Target, the phosphatase NudJ from a Pseudomonadota bacterium: MQKKHGKGEVVVIYKFHNTVAAIIEKDRKFLMVEERTSGGIKINQPAGHLEAGESLVDAAIRETLEETGYLFSPQNFLGIYKWCDAQNHNIYIRYAFIGTVKDIPESENLDDGIIQTLWLYPAEVKNAPNHRSIMVKKCIKDYLCGVRYPLELIHELEK

Starting minibinder: MRRAKRGENLTPEELEKELELLWEYFPMVLDDLLEDEDQEEVDRSARKIFDRNGYSDELLAAFRKAVREEKRRRAAQ

All structures and binding effects described here were computed, and none was measured.

## Variant 1: Leu21→Pro

Our calculations indicated that Leu21→Pro strongly disfavored complex formation. In the parent, the starting design, Leu21 sat in the binder's first helix and rested against target Arg28. With proline there, the binder could not be placed reliably on the target. Proline lacks the backbone NH that helical hydrogen bonding needs, so a distorted helix was the likely cause.

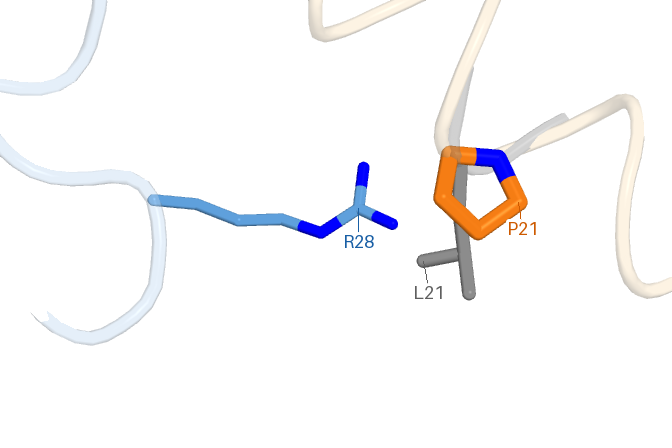
Leu21→Pro beside target Arg28, with the old side chain in gray, the new one in orange and the target in blue. Only one of the repeated predictions is pictured each time, with dashes for its possible hydrogen bonds; the text counts only contacts that most of the models share.

## Variant 2: Asp31→Glu

For Asp31→Glu, the computed call was worse than the parent. Asp31, in helix 1, formed a salt bridge with target Lys126, whereas glutamate only grazed that lysine. Binder Met28 picked up a contact with target Val125, which did not make up the difference. The charge was unchanged, so the extra methylene probably put the carboxylate out of position.

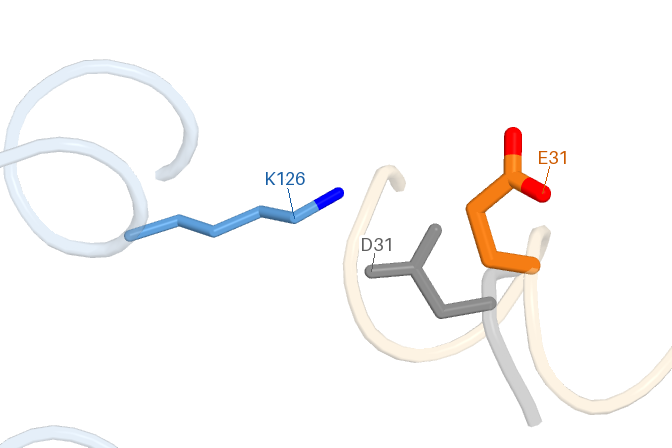
Asp31→Glu with target Lys126.

## Variant 3: Asn53→Thr

Asn53→Thr left the binder's predicted hold on the target looser than the parent's. From helix 2, Asn53 hydrogen-bonded to the backbone of target Leu144. Threonine lost that bond and made only glancing contact with target Leu144, Cys145 and Gly146. Its hydroxyl lies closer to the main chain than asparagine's amide and may have fallen short.

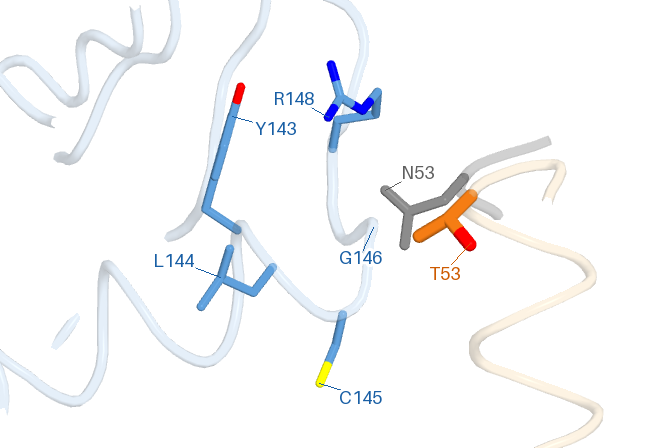
Asn53→Thr near target Leu144, Cys145 and Gly146.

## Variant 4: Leu21→Glu/Tyr25→Phe

With Leu21→Glu/Tyr25→Phe swapped in, the design ended up a stronger predicted binder and became the parent. In helix 1, binder Tyr25 had hydrogen-bonded to target Glu25 while lying against it and target Arg28, Pro122 and Leu144. Phenylalanine gave up the bond, kept the packing and also reached target Phe30. Binder Glu21 only brushed target Arg28, where leucine had packed. A plain aromatic ring may have suited this largely nonpolar patch better, but neither mutation was tested alone, so neither could be credited.

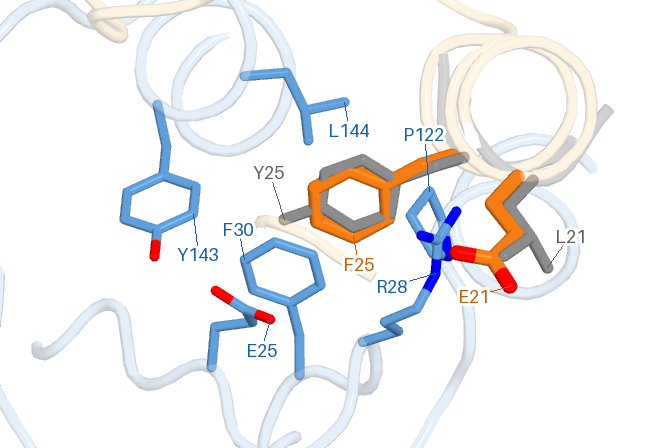
Leu21→Glu/Tyr25→Phe among target Glu25, Arg28, Phe30, Pro122 and Leu144.

## Variant 5: Asn53→Gln

Relative to the new parent, Asn53→Gln weakened the modelled association. Glutamine preserved the hydrogen bond from helix 2 to the backbone of target Leu144 and added contact with target Gly146, so the contacts did not explain the loss. One possibility was that a longer, more flexible side chain cost more to hold in place.

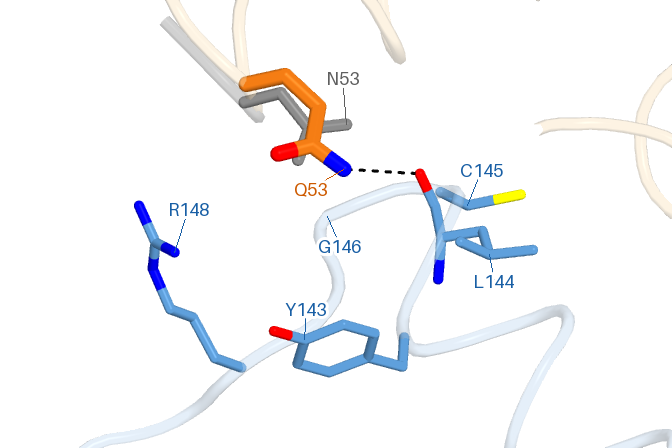
Asn53→Gln alongside target Leu144, Cys145 and Gly146.

## Variant 6: Glu8→Ala/Glu21→Pro

The predicted outcome of Glu8→Ala/Glu21→Pro was a large loss of binding. Binder position 8, in a loop, had no lasting contact with the target as either residue. Pro21 skimmed target Arg28 much as Glu21 had, but farther along helix 1, Val29 lost its packing against target Leu144. That suggested proline had disturbed the helix, although a contribution from Ala8 could not be excluded.

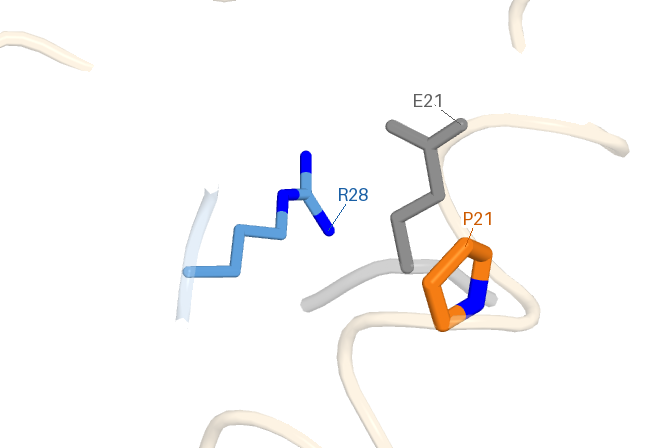
Glu21→Pro next to target Arg28.

## Variant 7: Met28→Ile

The calculations indicated that Met28→Ile disfavored complex formation. Met28 extended from helix 1 to target Pro122, Lys126, Lys137, Ile140 and Lys141. Isoleucine no longer reached Pro122 or Lys137, though binder Glu21 settled against target Arg28. Methionine's long, unbranched chain probably fitted among the nonpolar residues and lysine stems better than a shorter, branched one.

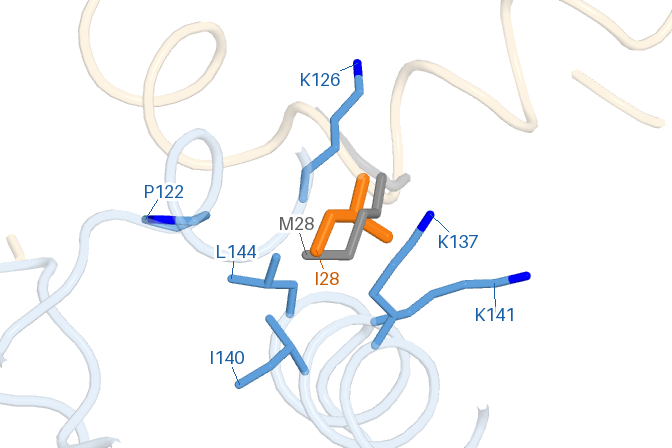
Met28→Ile amid target Pro122, Lys126, Lys137, Ile140 and Lys141.

## Variant 8: Pro27→Val

For Pro27→Val, the computed call was better, and the mutation joined Glu21 and Phe25 in the parent. Pro27, in helix 1, had lain against target Pro122 and Ala123. Valine retained both and extended to target Lys126. Elsewhere, binder Glu18 gained a salt bridge with target Arg28, and binder Arg6 came near that same arginine, a potentially repulsive pairing. The gain plausibly reflected the added packing, the salt bridge and a restored backbone NH in the helix.

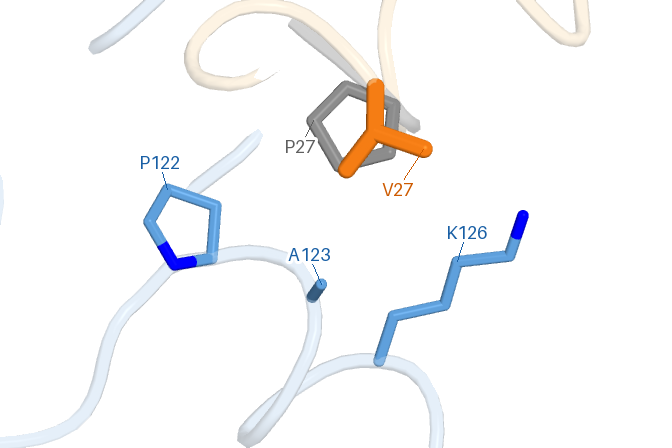
Pro27→Val with target Pro122, Ala123 and Lys126.

## Variant 9: Phe25→Met/Ile49→Lys

Phe25→Met/Ile49→Lys left the modelled hold on the target looser than the parent's. Met25 kept the ring's contacts with target Arg28, Phe30, Pro122 and Leu144 but lost target Glu25. In helix 2, Lys49 leaned on target Cys145 as isoleucine had. Target Arg28 parted from binder Arg6 and Glu18, instead meeting binder Glu21 and forming a salt bridge with binder Glu24. Either losing a rigid ring or putting a charge at a nonpolar contact could have been responsible.

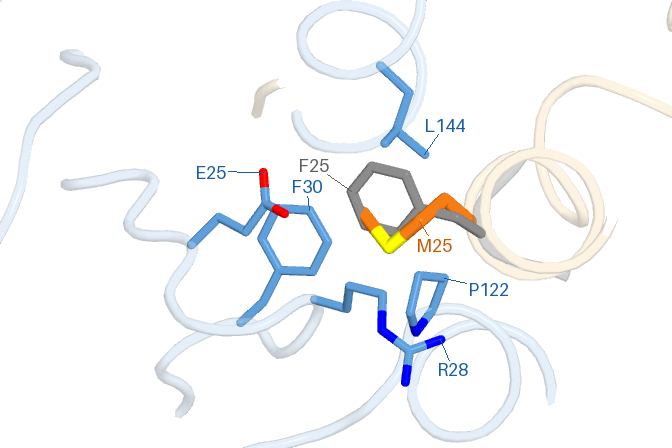
Phe25→Met among target Glu25, Arg28, Phe30, Pro122 and Leu144.

## Variant 10: Met1→Leu/Glu21→Pro

With Met1→Leu/Glu21→Pro swapped in, the design ended up a far weaker predicted binder. In this parent, the backbone of Glu21 hydrogen-bonded to target Arg28, while Met1, in a loop, made no persistent contact. The variant had no trustworthy bound arrangement. Every variant carrying Pro21 had now fared very poorly, which pointed to helix disruption more than to the terminal leucine.

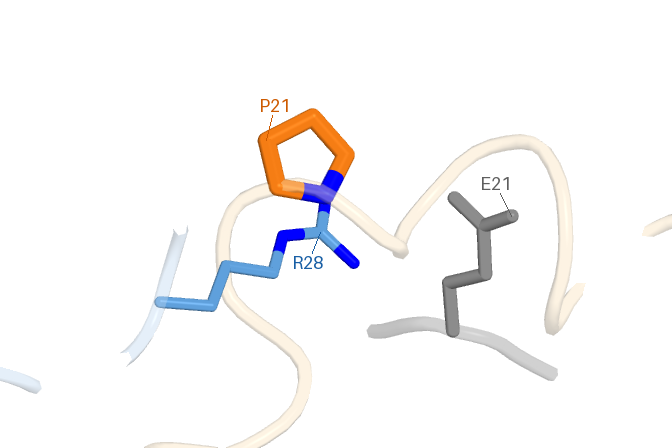
Glu21→Pro near target Arg28, with the variant overlaid on the parent's pose.

## Variant 11: Arg6→Gly/Phe26→Tyr

Relative to the parent, Arg6→Gly/Phe26→Tyr greatly weakened the predicted association. Glycine in the binder's loop removed the positive charge near target Arg28, but binder Glu18 also lost its salt bridge to that residue. In helix 1, Tyr26 sat against target Leu144 just as phenylalanine had. A poorly accommodated hydroxyl or a floppier loop might have mattered, but the contacts did little to explain so large a drop.

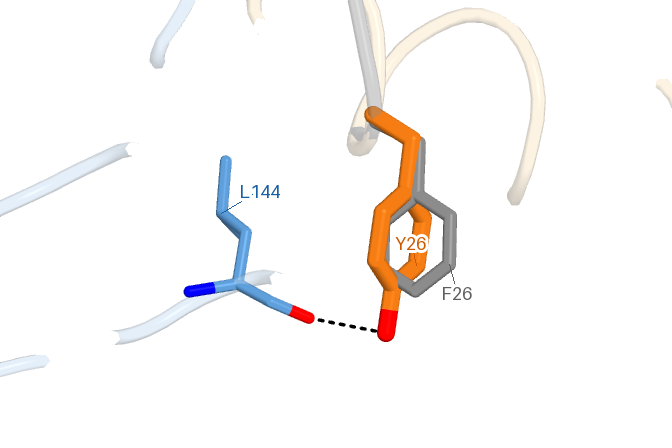
Phe26→Tyr beside target Leu144.

## Variant 12: Phe26→Leu

The computed outcome of Phe26→Leu was no real change in binding, and the parent was retained. Leucine maintained the contact with target Leu144, suggesting that this position did not require an aromatic ring. Binder Arg6 was no longer close to target Arg28, with no evident net benefit.

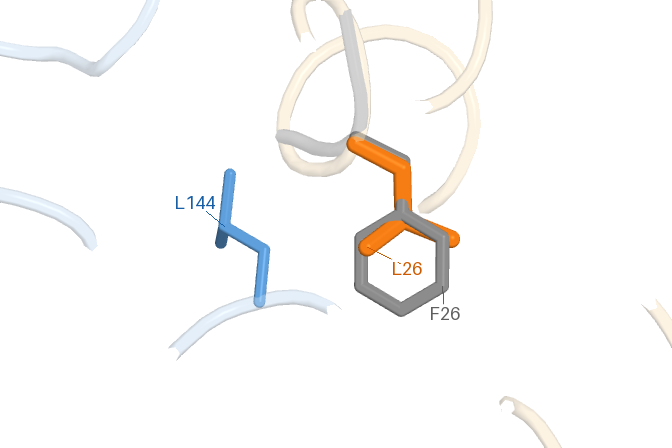
Phe26→Leu beside target Leu144.

## Variant 13: Glu21→Asp/Asp31→Leu

Our calculations indicated that Glu21→Asp/Asp31→Leu strongly disfavored complex formation. These helix 1 positions had supplied the backbone hydrogen bond to target Arg28 and the salt bridge to target Lys126. No dependable placement emerged for the variant, so new contacts could not be read. Leucine cannot form a salt bridge, and aspartate supports helices less well than glutamate, so either mutation may have contributed.

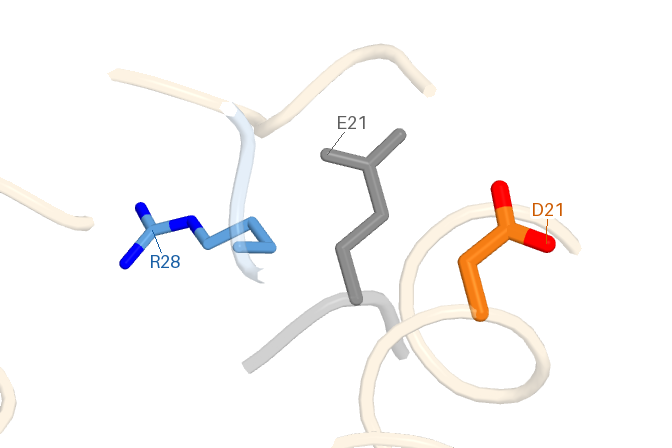
Glu21→Asp with target Arg28.

## Variant 14: Glu21→Trp/Met28→Tyr

For Glu21→Trp/Met28→Tyr, the computed call was far worse. Trp21 lay against target Arg28 in place of the backbone hydrogen bond. In this parent, Met28 contacted target Pro122, Val125, Lys126 and Ile140. Tyrosine dropped Val125, added target Lys137, Lys141 and Leu144, and hydrogen-bonded to the backbone of Lys126. Meanwhile, the salt bridge from binder Glu18 to target Arg28 disappeared. Despite the broader contact, the bulky rings may have shifted helix 1 unfavorably, though their effects could not be separated.

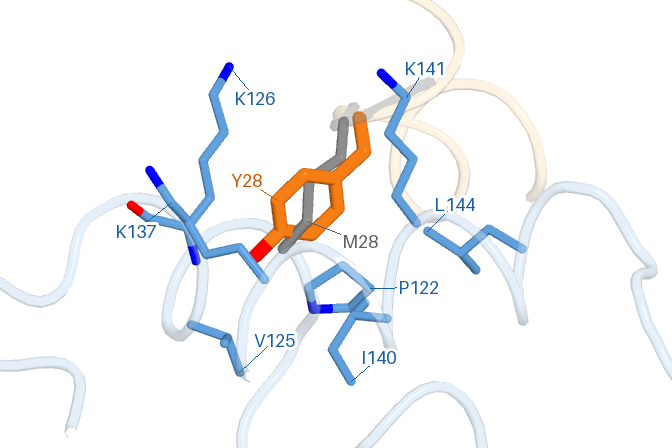
Met28→Tyr amid target Pro122, Val125, Lys126, Lys137, Ile140, Lys141 and Leu144.

## Variant 15: Val27→Ala

Val27→Ala left the binder's expected hold looser than the parent's. Valine had spanned target Pro122, Ala123 and Lys126, whereas alanine reached only Ala123. Binder Arg6 and Glu18 also disengaged from target Arg28. Since alanine is an excellent helix former, the loss suggested that valine contributed through its packing, beyond simply replacing proline.

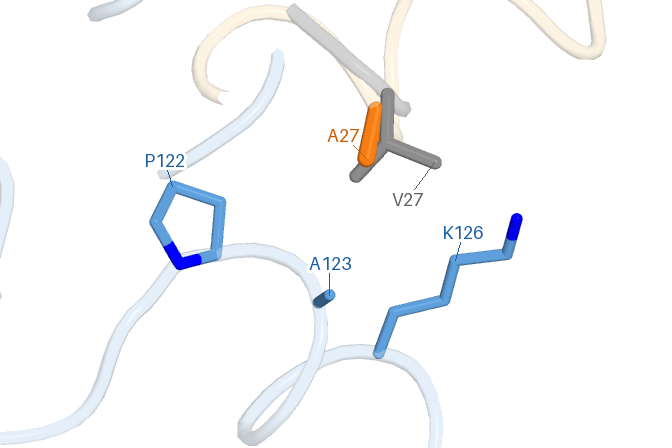
Val27→Ala with target Pro122, Ala123 and Lys126.

## Variant 16: Arg6→Ala/Phe26→Trp

With Arg6→Ala/Phe26→Trp swapped in, the design ended up a weaker predicted binder. Ala6 removed the like charge near target Arg28 and made no stable contact of its own, while Trp26 still rested on target Leu144. These contacts left the loss unexplained. The indole may have been too large, or Arg6 may have had some unseen role.

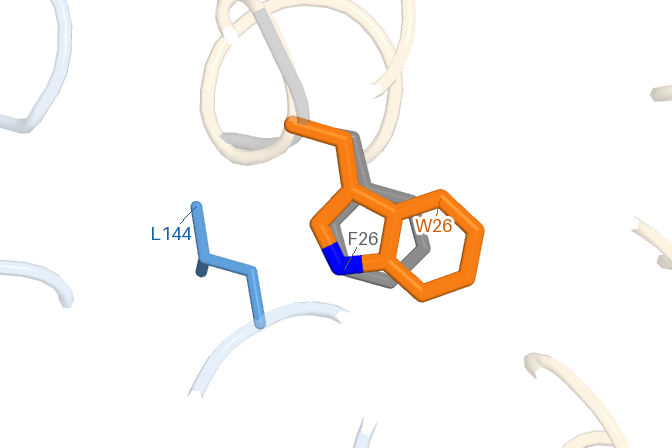
Phe26→Trp beside target Leu144.

## The resulting design

The best design carried Leu21→Glu/Tyr25→Phe/Pro27→Val. It was predicted to bind far better than the starting design, with a confidently modelled interface.

Its sequence: MRRAKRGENLTPEELEKELEELWEFFVMVLDDLLEDEDQEEVDRSARKIFDRNGYSDELLAAFRKAVREEKRRRAAQ

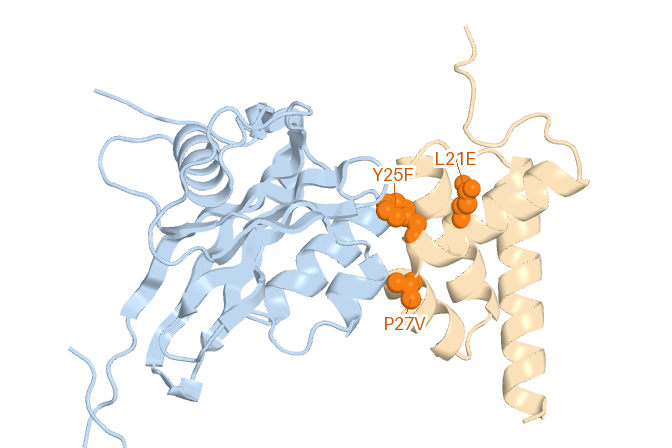
The whole final complex, with the target in pale blue, the binder in pale orange and the side chains from Leu21→Glu/Tyr25→Phe/Pro27→Val as orange spheres.

## What the predictions favored

The predictions favored an unbroken helix 1 with a nonpolar stretch at binder positions 25 to 29. Phenylalanine at 25, introduced together with Glu21, covered target Glu25, Arg28, Phe30, Pro122 and Leu144. At 26, phenylalanine or leucine served about equally against target Leu144. At 27, valine outperformed proline and alanine against target Pro122, Ala123 and Lys126. Flexible methionine was preferred to isoleucine at 28, near target Ile140, and Val29 met target Leu144 and Cys145.

Around this core, the favored design paired binder acids with target bases: Glu18 with Arg28, Asp31 with Lys126 and Asp32 with Lys141. Helix 2 set Ile49 on target Cys145 and Arg52 on target Gly146, while Asn53 bonded to the backbone of target Leu144. Side-chain length appeared to matter, since aspartate beat glutamate at 31 and asparagine beat both threonine and glutamine at 53. Binder positions 18, 29, 32 and 52 were never varied.

The predictions argued most clearly against proline at binder position 21. Met25, Tyr26, Trp26, Tyr28, Asp21, Trp21, Leu31, Lys49 and replacements of Arg6 were also disfavored in the binder, but only within paired mutations, so their individual costs remained uncertain.